Stepwise changes to a minibinder for the antitoxin HigA-1

The target is the antitoxin HigA-1 from Rhodospirillaceae, and the binder is a 77-residue minibinder.

Target sequence: MYKLNREPTHPGVILKEFFLEPNNISVLAFAAEAGLSRKHLSQIVNGHAGITPDTAVRIAAVIGNTAQFWMNGQTAYDLWHAEKRLAEGKPVRRNAFAIKRRDEAA

Starting binder: DEEEEDLIELARELAEALEQGNVEKVEEALKKYSGFGSEREKRYIEFFEEMLRWYKETGQLELALIEIERFLARRER

The predicted pose of the binder on its target:
């Protein structure tokens, strides 16, 4: 049983589909305003590169929202994929060391 | 556009719920409109759902209002 029903949308795809395309903003124009290379922004909007904190601040400034929005999207995407890889690979024992808040037994 | 009436209603419900800090109403609104509308409307509903989940998990749901009001401003007036 999978916990999530679907893969989260890559935040670069979010930028393209819900911010750039609806407002008829080209990748070239947005990159210029955000101080990003066109090549780098193209890789982001196609889902081939992640959004770093520095890039998130730039995108948020031009868009008029928050860097946290973009970092939240990137984190959700990365964690989903990391958990998927874990589930498909060699199992990791949950709470393998029974770590406790107090080491009274020591 | 006239085909976005359900999406606009959803956005208004989300904005009201977010202003009240009412997480349960946010989730109820998303569920109520799930599966309705054109393909464009469905994509926007998925976007709202993902964004709201992001902010809910970080305890910052009020920030989602920025995006909801941006959506409404383009479609109202």
């Amino acid at each position: 049983m999978y916990k999530l029903n679907r893969e989260p949308t890559h935040p670069g795809v979010i930028l393209k589909e819900f911010f750039l395309e609806p407002n008829n903003i080209s990748v070239l124009a947005f990159a210029a305003e955000a101080g990003l290379s066109r090549k780098h922004l193209s890789q982001i909007v196609n889902g081939h590169a992640g959004i770093t904190p520095d890039t998130a601040v730039r995108i948020a400034a031009v868009i008029g929202n928050t860097a946290q929005f973009w970092m939240n999207g990137q984190t959700a995407y990365d964690l989903w994929h990391a958990e998927k890889r874990l589930a498909e690979g060699k199992p990791v024992r949950r709470n393998a060391f029974a770590i406790k808040r107090r080491d009274e037994a020591a | 556009d006239e085909e976005e009436e359900d999406l606009i209603e959803l956005a208004r419900e989300l904005a009201e719920a977010l202003e009240q800090g009412n997480v349960e109403k946010v989730e109820e609104a998303l569920k109520k409109y799930s599966g309705f509308g054109s393909e464009r409307e469905k994509r926007y509903i998925e976007f709202f759902e993902e964004m709201l989940r992001w902010y809910k998990e970080t305890g910052q749901l009020e920030l989602a209002l920025i995006e909801i009001e941006r959506f409404l401003a383009r479609r109202e007036r």

Every structure and every outcome described here comes from computer models; nothing has been tested in the laboratory.

Step 1 is R43A, on helix 3 of the binder, made in the starting design. R43A is likely a setback. In the parent sequence, Arg43 forms a salt bridge with the target's Glu17 and rests against its Phe18. Alanine has no charge and almost no reach, so it can offer neither contact, which probably explains the loss. The model does not settle on a trustworthy pose for the variant, so its new contacts can't be read. The starting design remains the parent.

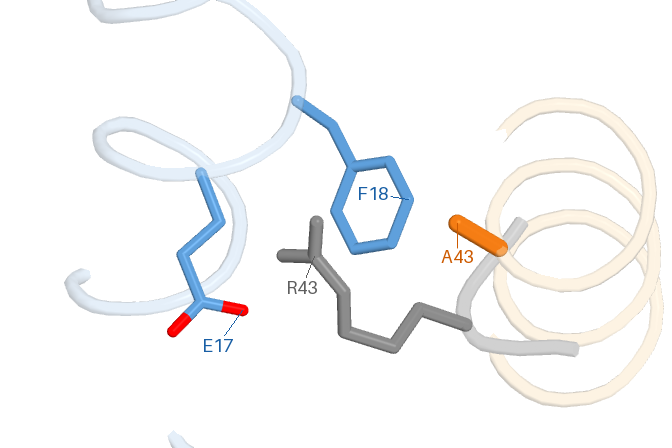
Close-up of R43A, with the old side chain gray, the new one orange, and target residues Glu17 and Phe18 blue. The close-ups each come from a single predicted structure, whose polar contacts are dashed; the text counts only contacts that most of the models share.

Step 2 is D1S, in the loop at the very start of the binder. With D1S, this binder is predicted to grip the target about the same. Asp1 has no lasting contact with the target, and neither does Ser1. Swapping a charged side chain for a small polar one out here gives the interface little to notice. The mutation is not carried forward.

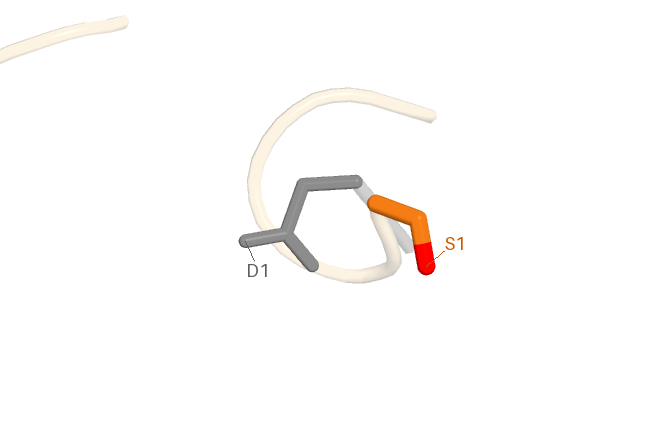
Close-up of D1S, where no target residue is close enough to be drawn.

Step 3 is E67D, on helix 4. In silico, E67D should raise affinity for the target. Glu67 packs against the target's Phe19, Asn65 and Phe69 and hydrogen-bonds to Asn65, whereas Asp67 only grazes Phe19. Elsewhere, binder Phe47 gives up Phe19 and Phe69 but reaches Glu17, while Phe48 and Met51 both gain contact with Phe18. The shorter acid may let the neighboring helix settle differently, though the contacts don't prove it. E67D is carried forward into the new parent sequence.

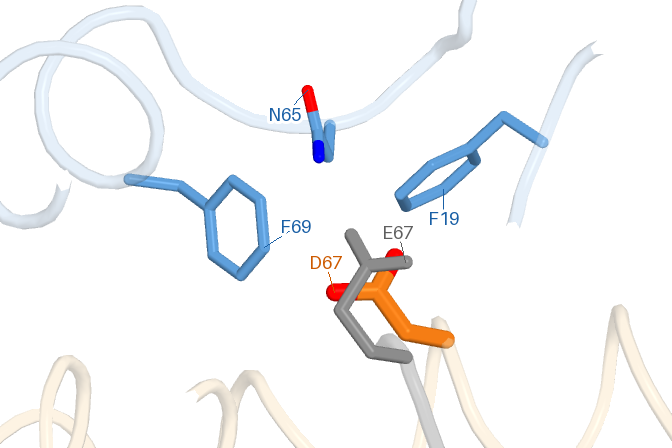
Close-up of E67D, with target residues Phe19, Asn65 and Phe69.

Step 4 is D67A, at the same helix 4 position. Predicted binding by the D67A variant trails that of the parent sequence by a wide margin. Asp67 has only a marginal contact with the target's Phe19, so the contacts don't explain so large a drop. What alanine removes is the negative charge, which may matter in a way the contacts miss. No reliable pose emerges for the variant. Asp67 stays.

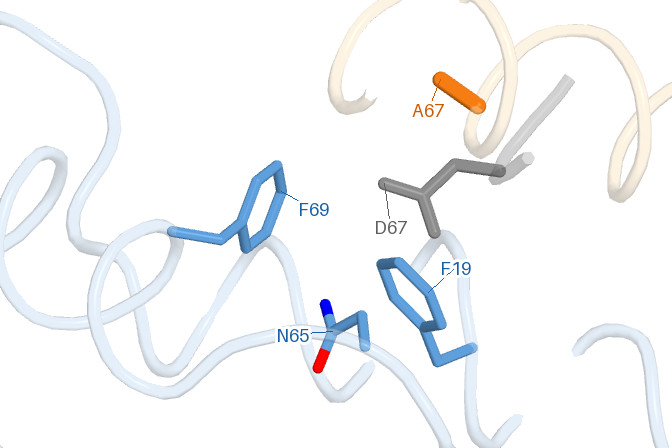
Close-up of D67A, with target residues Phe19, Asn65 and Phe69.

Step 5 is L63M, also on helix 4. L63M is predicted to be unfavorable for binding. Leu63 sits at the edge of the interface, only just meeting the target's Thr66. Methionine is also greasy but longer and more flexible, and may fit less neatly. That is a guess, since the old contact is slight and the variant's pose is uncertain. Leu63 is kept.

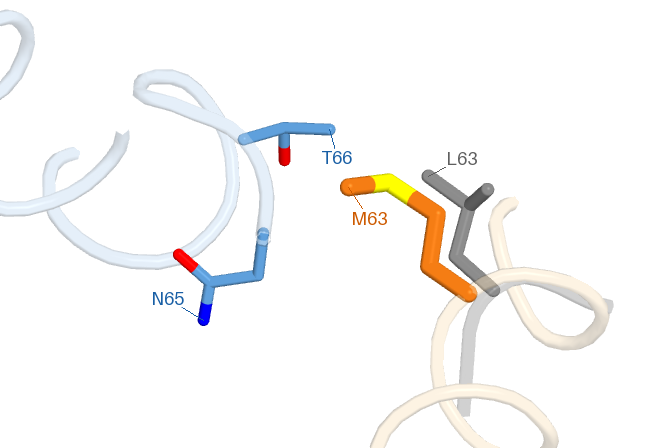
Close-up of L63M, with the variant laid onto the earlier design's pose, and target residues Asn65 and Thr66.

Step 6 is E50D, on helix 3. E50D is likely a large improvement. Glu50 has a salt bridge with the target's Arg6 and hydrogen bonds to both the backbone and the side chain of Thr9. Asp50 keeps all of these and loses only some packing on Thr9. Nearby, the backbone of binder Glu46 now hydrogen-bonds to Arg6, Phe47 reaches Val13 and Met51 reaches Ile14. The shorter acid seems to keep the charge pairing while allowing a closer fit around it. E50D joins E67D in the parent sequence.

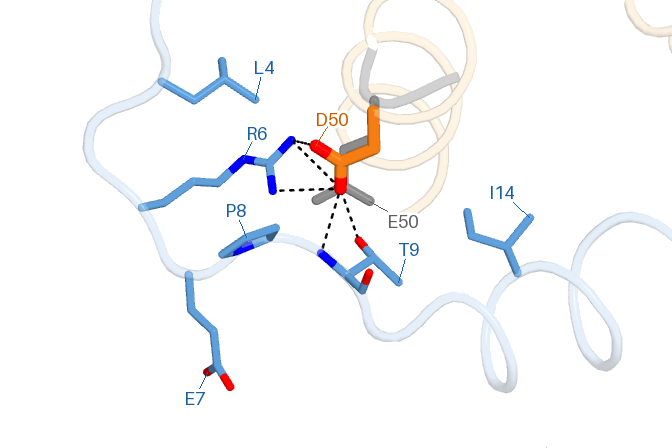
Close-up of E50D, with target residues Leu4, Arg6, Glu7, Pro8, Thr9 and Ile14.

Step 7 is M51V/Y55Q, both on helix 3. With M51V/Y55Q, this binder is expected to grip the target far worse. Met51 lies against the target's Ile14, Phe18, Phe19 and Phe69. Tyr55 packs on Asn65 and Phe69 and hydrogen-bonds to Asn65. Valine is shorter than methionine, and glutamine has no aromatic ring, so both changes probably cost greasy contact. The pair can't be separated, and the variant's pose is unreliable. Neither mutation is kept.

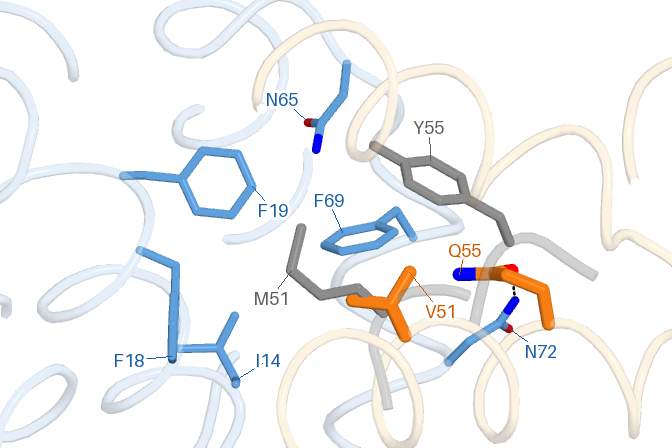
Close-up of M51V/Y55Q, with target residues Ile14, Phe18, Phe19, Asn65, Phe69 and Asn72.

Step 8 is F47Y, in the middle of helix 3. In silico, F47Y should sharply lower affinity for the target. Phe47 packs on the target's Thr9, Val13, Ile14, Glu17 and Phe18; Tyr47 keeps only Ile14 and Phe18. Other binder contacts go too: Glu27 and Tyr44 lose hydrogen bonds to the backbones of Met1 and Glu17, and Met51 loses Ile14. Tyrosine's extra polar hydroxyl may sit poorly in this mostly greasy spot. Phe47 stays.

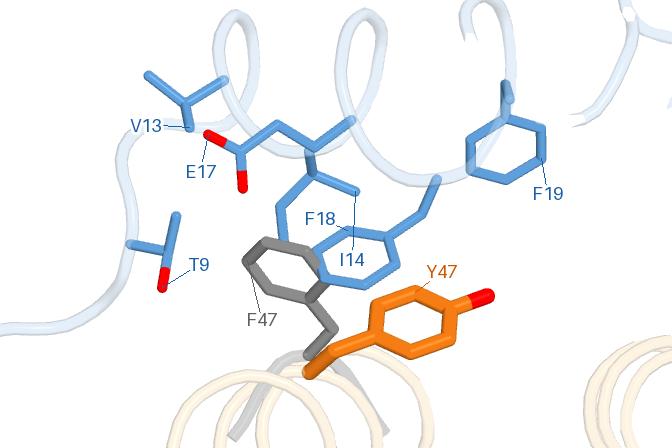
Close-up of F47Y, with target residues Thr9, Val13, Ile14, Glu17, Phe18 and Phe19.

Step 9 is E27Q/R43F, on helices 2 and 3. Modelled binding by the E27Q/R43F variant falls far short of that of the parent sequence. Gln27 still packs on the target's Met1 but loses the hydrogen bond Glu27 made to its backbone. Phe43 gives up the salt bridge with Glu17 for a faint touch on Val13. Binder Tyr44 also loses Phe18, and Met51 loses Ile14 and Phe19. Removing the positive charge opposite Glu17 is a plausible cause, but the two mutations were made together. Both are dropped.

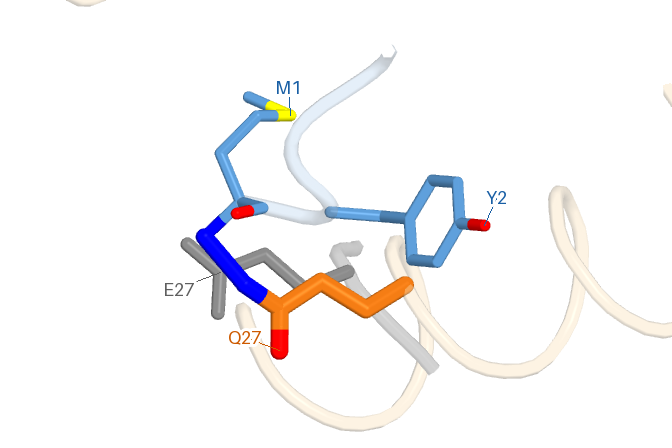
Close-up of E27Q, with target residues Met1 and Tyr2.

Step 10 is Y55R/E57L, both on helix 3. Y55R/E57L is predicted to be strongly unfavorable for binding. Tyr55 packs on the target's Asn65 and Phe69 and hydrogen-bonds to Asn65, while Glu57 only skims Asn72. Arginine has no aromatic ring to lay against Phe69, which may be the larger loss, though the pair leaves this open. The variant's pose can't be trusted. The parent sequence is unchanged.

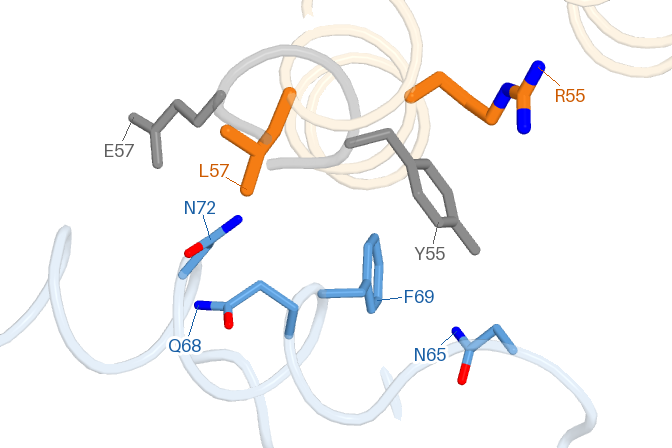
Close-up of Y55R/E57L, with the variant laid onto the earlier design's pose, and target residues Asn65, Gln68, Phe69 and Asn72.

Step 11 is F47Y/R74Y, on helices 3 and 4. F47Y/R74Y is likely a wash. The binder takes up a different pose, in which Tyr47 packs on the target's Pro11, Ile14, Phe69 and Gly73 and hydrogen-bonds to the backbone of Phe69. Arg74 had bonded to the backbone of Pro22 and packed on Pro22 and Asn23; Tyr74 packs on Phe19 and Ile63, and its backbone bonds to Asn23. Since F47Y alone looked much worse, the second tyrosine may help support this other pose. Neither mutation is carried forward.

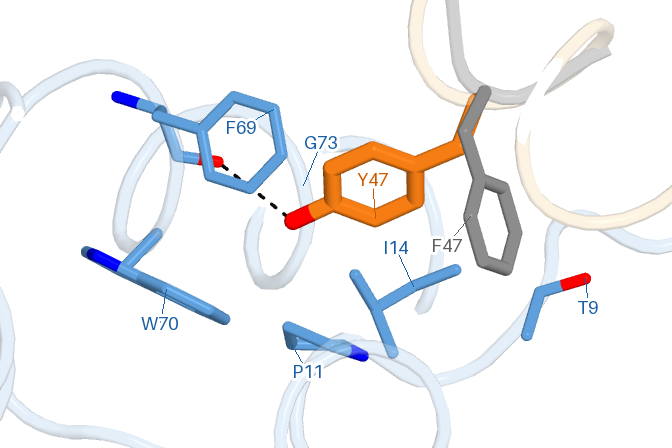
Close-up of F47Y from the F47Y/R74Y variant, with the old binder laid onto the new pose, and target residues Thr9, Pro11, Ile14, Phe69, Trp70 and Gly73.

Step 12 is F47I, at the same helix 3 position. With F47I, this binder is modelled to grip the target worse. Ile47 keeps the packing on the target's Ile14 and Phe18 but loses Thr9, Val13 and Glu17. Binder Arg53 gains contact with Tyr2, while Thr58 loses its hydrogen bond to Asn72. Isoleucine is greasy but smaller than phenylalanine, so it probably fills less of the space. Phe47 remains.

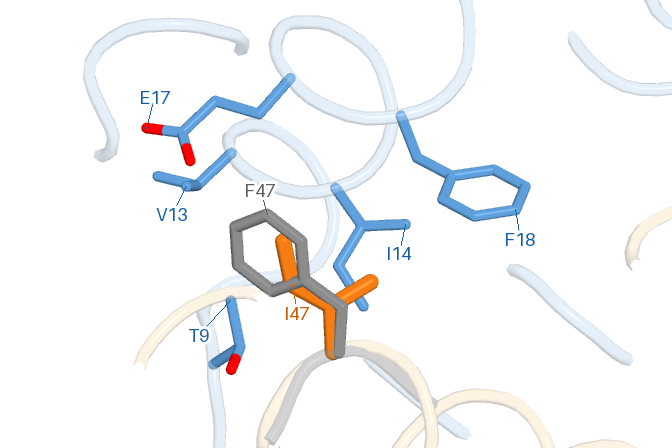
Close-up of F47I, with target residues Thr9, Val13, Ile14, Glu17 and Phe18.

Step 13 is Y44L/W54Y, both on helix 3. In silico, Y44L/W54Y should greatly lower affinity for the target. Leu44 still packs on the target's Phe18 but can't make the hydrogen bond Tyr44 had with the backbone of Glu17. Trp54 packs on Pro11, Ile14, Phe69, Asn72 and Gly73; Tyr54 meets only Asn72 and Thr75. The pose shifts, and new contacts from binder Arg40 to Glu17 and Phe18 don't make up the difference. The smaller ring at 54 likely covers less greasy surface, but the shares can't be divided. Both mutations are dropped.

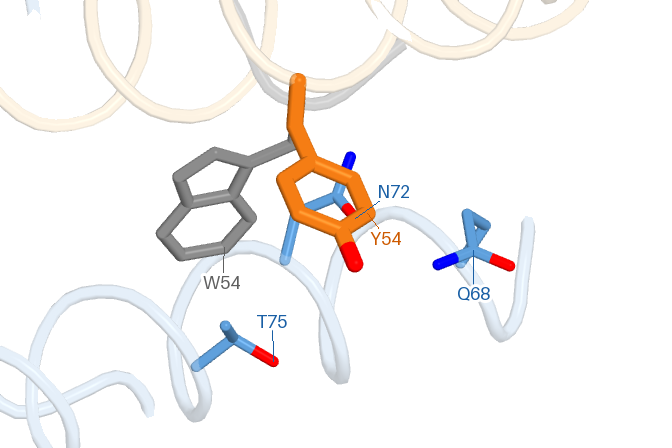
Close-up of W54Y from the Y44L/W54Y variant, with the old binder laid onto the new pose, and target residues Gln68, Asn72 and Thr75.

Step 14 is K56I/R70K, on helices 3 and 4. Predicted binding by the K56I/R70K variant trails that of the parent sequence by a large margin. Lys56 packs on the target's Met1, and Arg70 hydrogen-bonds to the backbone of Ile63. Lysine keeps the positive charge of arginine but has fewer groups for hydrogen bonding, which may weaken that link. These modest contacts don't account for the size of the drop, and the variant's pose is unclear. The parent sequence stands.

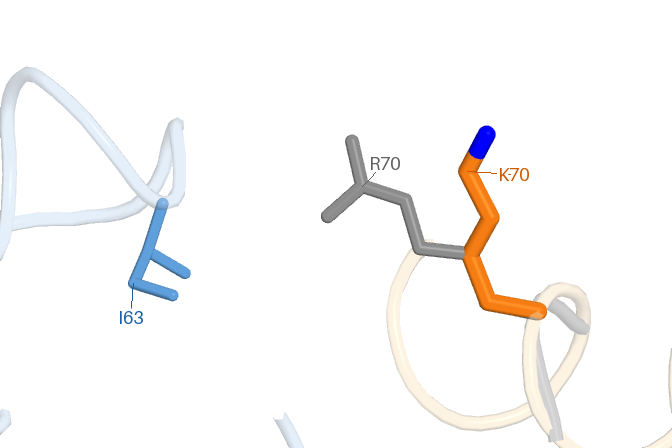
Close-up of R70K, with the variant laid onto the earlier design's pose, and target residue Ile63.

Step 15 is L30D, on helix 2. L30D is predicted to be highly unfavorable for binding. Leu30 packs on the target's Tyr2, while Asp30 has just a slight contact with Lys3. Binder Glu27 and Tyr44 lose their hydrogen bonds to the backbones of Met1 and Glu17, and Met51 loses Ile14. A charged side chain is a poor stand-in for a greasy one against an aromatic ring, a likely part of the cause. Leu30 is kept.

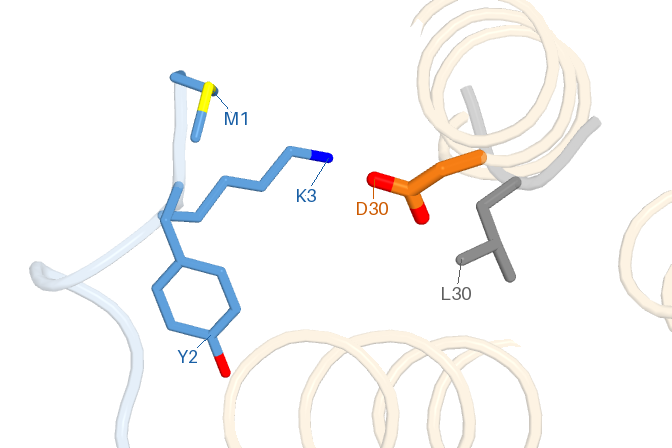
Close-up of L30D, with target residues Met1, Tyr2 and Lys3.

Step 16 is L52Y/T58D, both on helix 3. L52Y/T58D is likely an improvement. Residue 52 has only a marginal contact with the target's Met1 before and after. Thr58 packs on Gln68 and hydrogen-bonds to Asn72; Asp58 keeps Gln68 and bonds to Thr66 instead. Binder Glu27 gains Tyr2 and Leu63 gains Asn65, but Glu27 loses its bond to Met1, Glu46 its salt bridge with Arg6 and Gln60 its bond to Thr66. This mixed exchange doesn't clearly explain the gain, nor which mutation brings it. Both are carried forward.

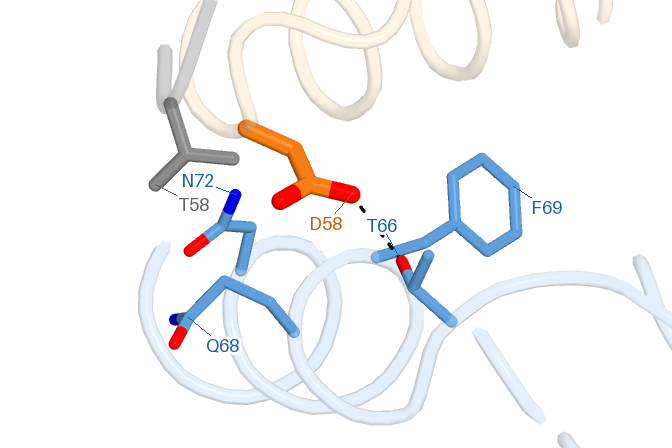
Close-up of T58D, with target residues Thr66, Gln68, Phe69 and Asn72.

That last variant is the overall best, carrying E50D, L52Y, T58D and E67D, and it is predicted to bind far better than the starting design.

Final binder: DEEEEDLIELARELAEALEQGNVEKVEEALKKYSGFGSEREKRYIEFFEDMYRWYKEDGQLELALIDIERFLARRER

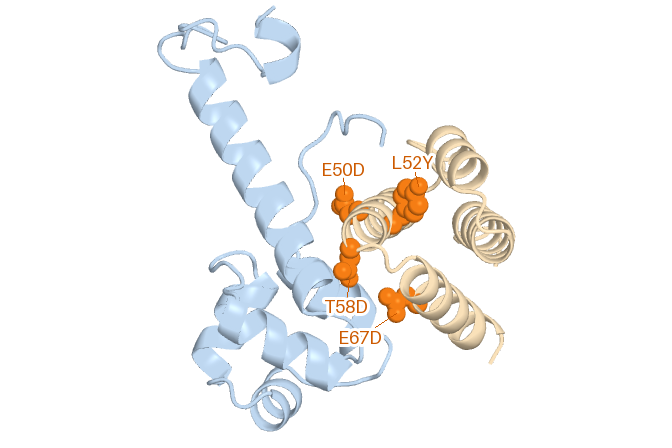
The whole final complex, with the target pale blue, the binder pale orange, and the side chains that differ from the start shown as orange spheres.

What this target wants, as far as the predictions go, is a greasy, aromatic helix 3 flanked by well-placed charges. Phe47, Met51, Trp54 and Tyr55 cover the target's patch of Ile14, Phe18, Phe19 and Phe69. At 47, the predictions favor phenylalanine: isoleucine looks worse, and tyrosine looks much worse alone, matching the parent only alongside R74Y in another pose. Large side chains also seem to suit 51, 54 and 55, though every test there came with a second mutation.

Charge matters around the edge. Position 43 favors a positive side chain facing the target's Glu17, since alanine looks worse and phenylalanine, tested with E27Q, much worse. Position 50 favors a short acid that can pair with Arg6 and bond to Thr9. Position 67 also favors aspartate, over both glutamate and alanine, although its direct contacts are slight.

On helix 2, Leu30 should stay greasy where it meets Tyr2. Leu63 is better left alone than changed to methionine, and the K56I/R70K pair is best avoided, with the blame unassigned. Aspartate at 58 and tyrosine at 52 are favored as a pair, not yet individually. The first residue appears free to vary, at least to serine. Above all, the predictions advise against shrinking the greasy side chains of helix 3 or removing the charges that face Glu17 and Arg6.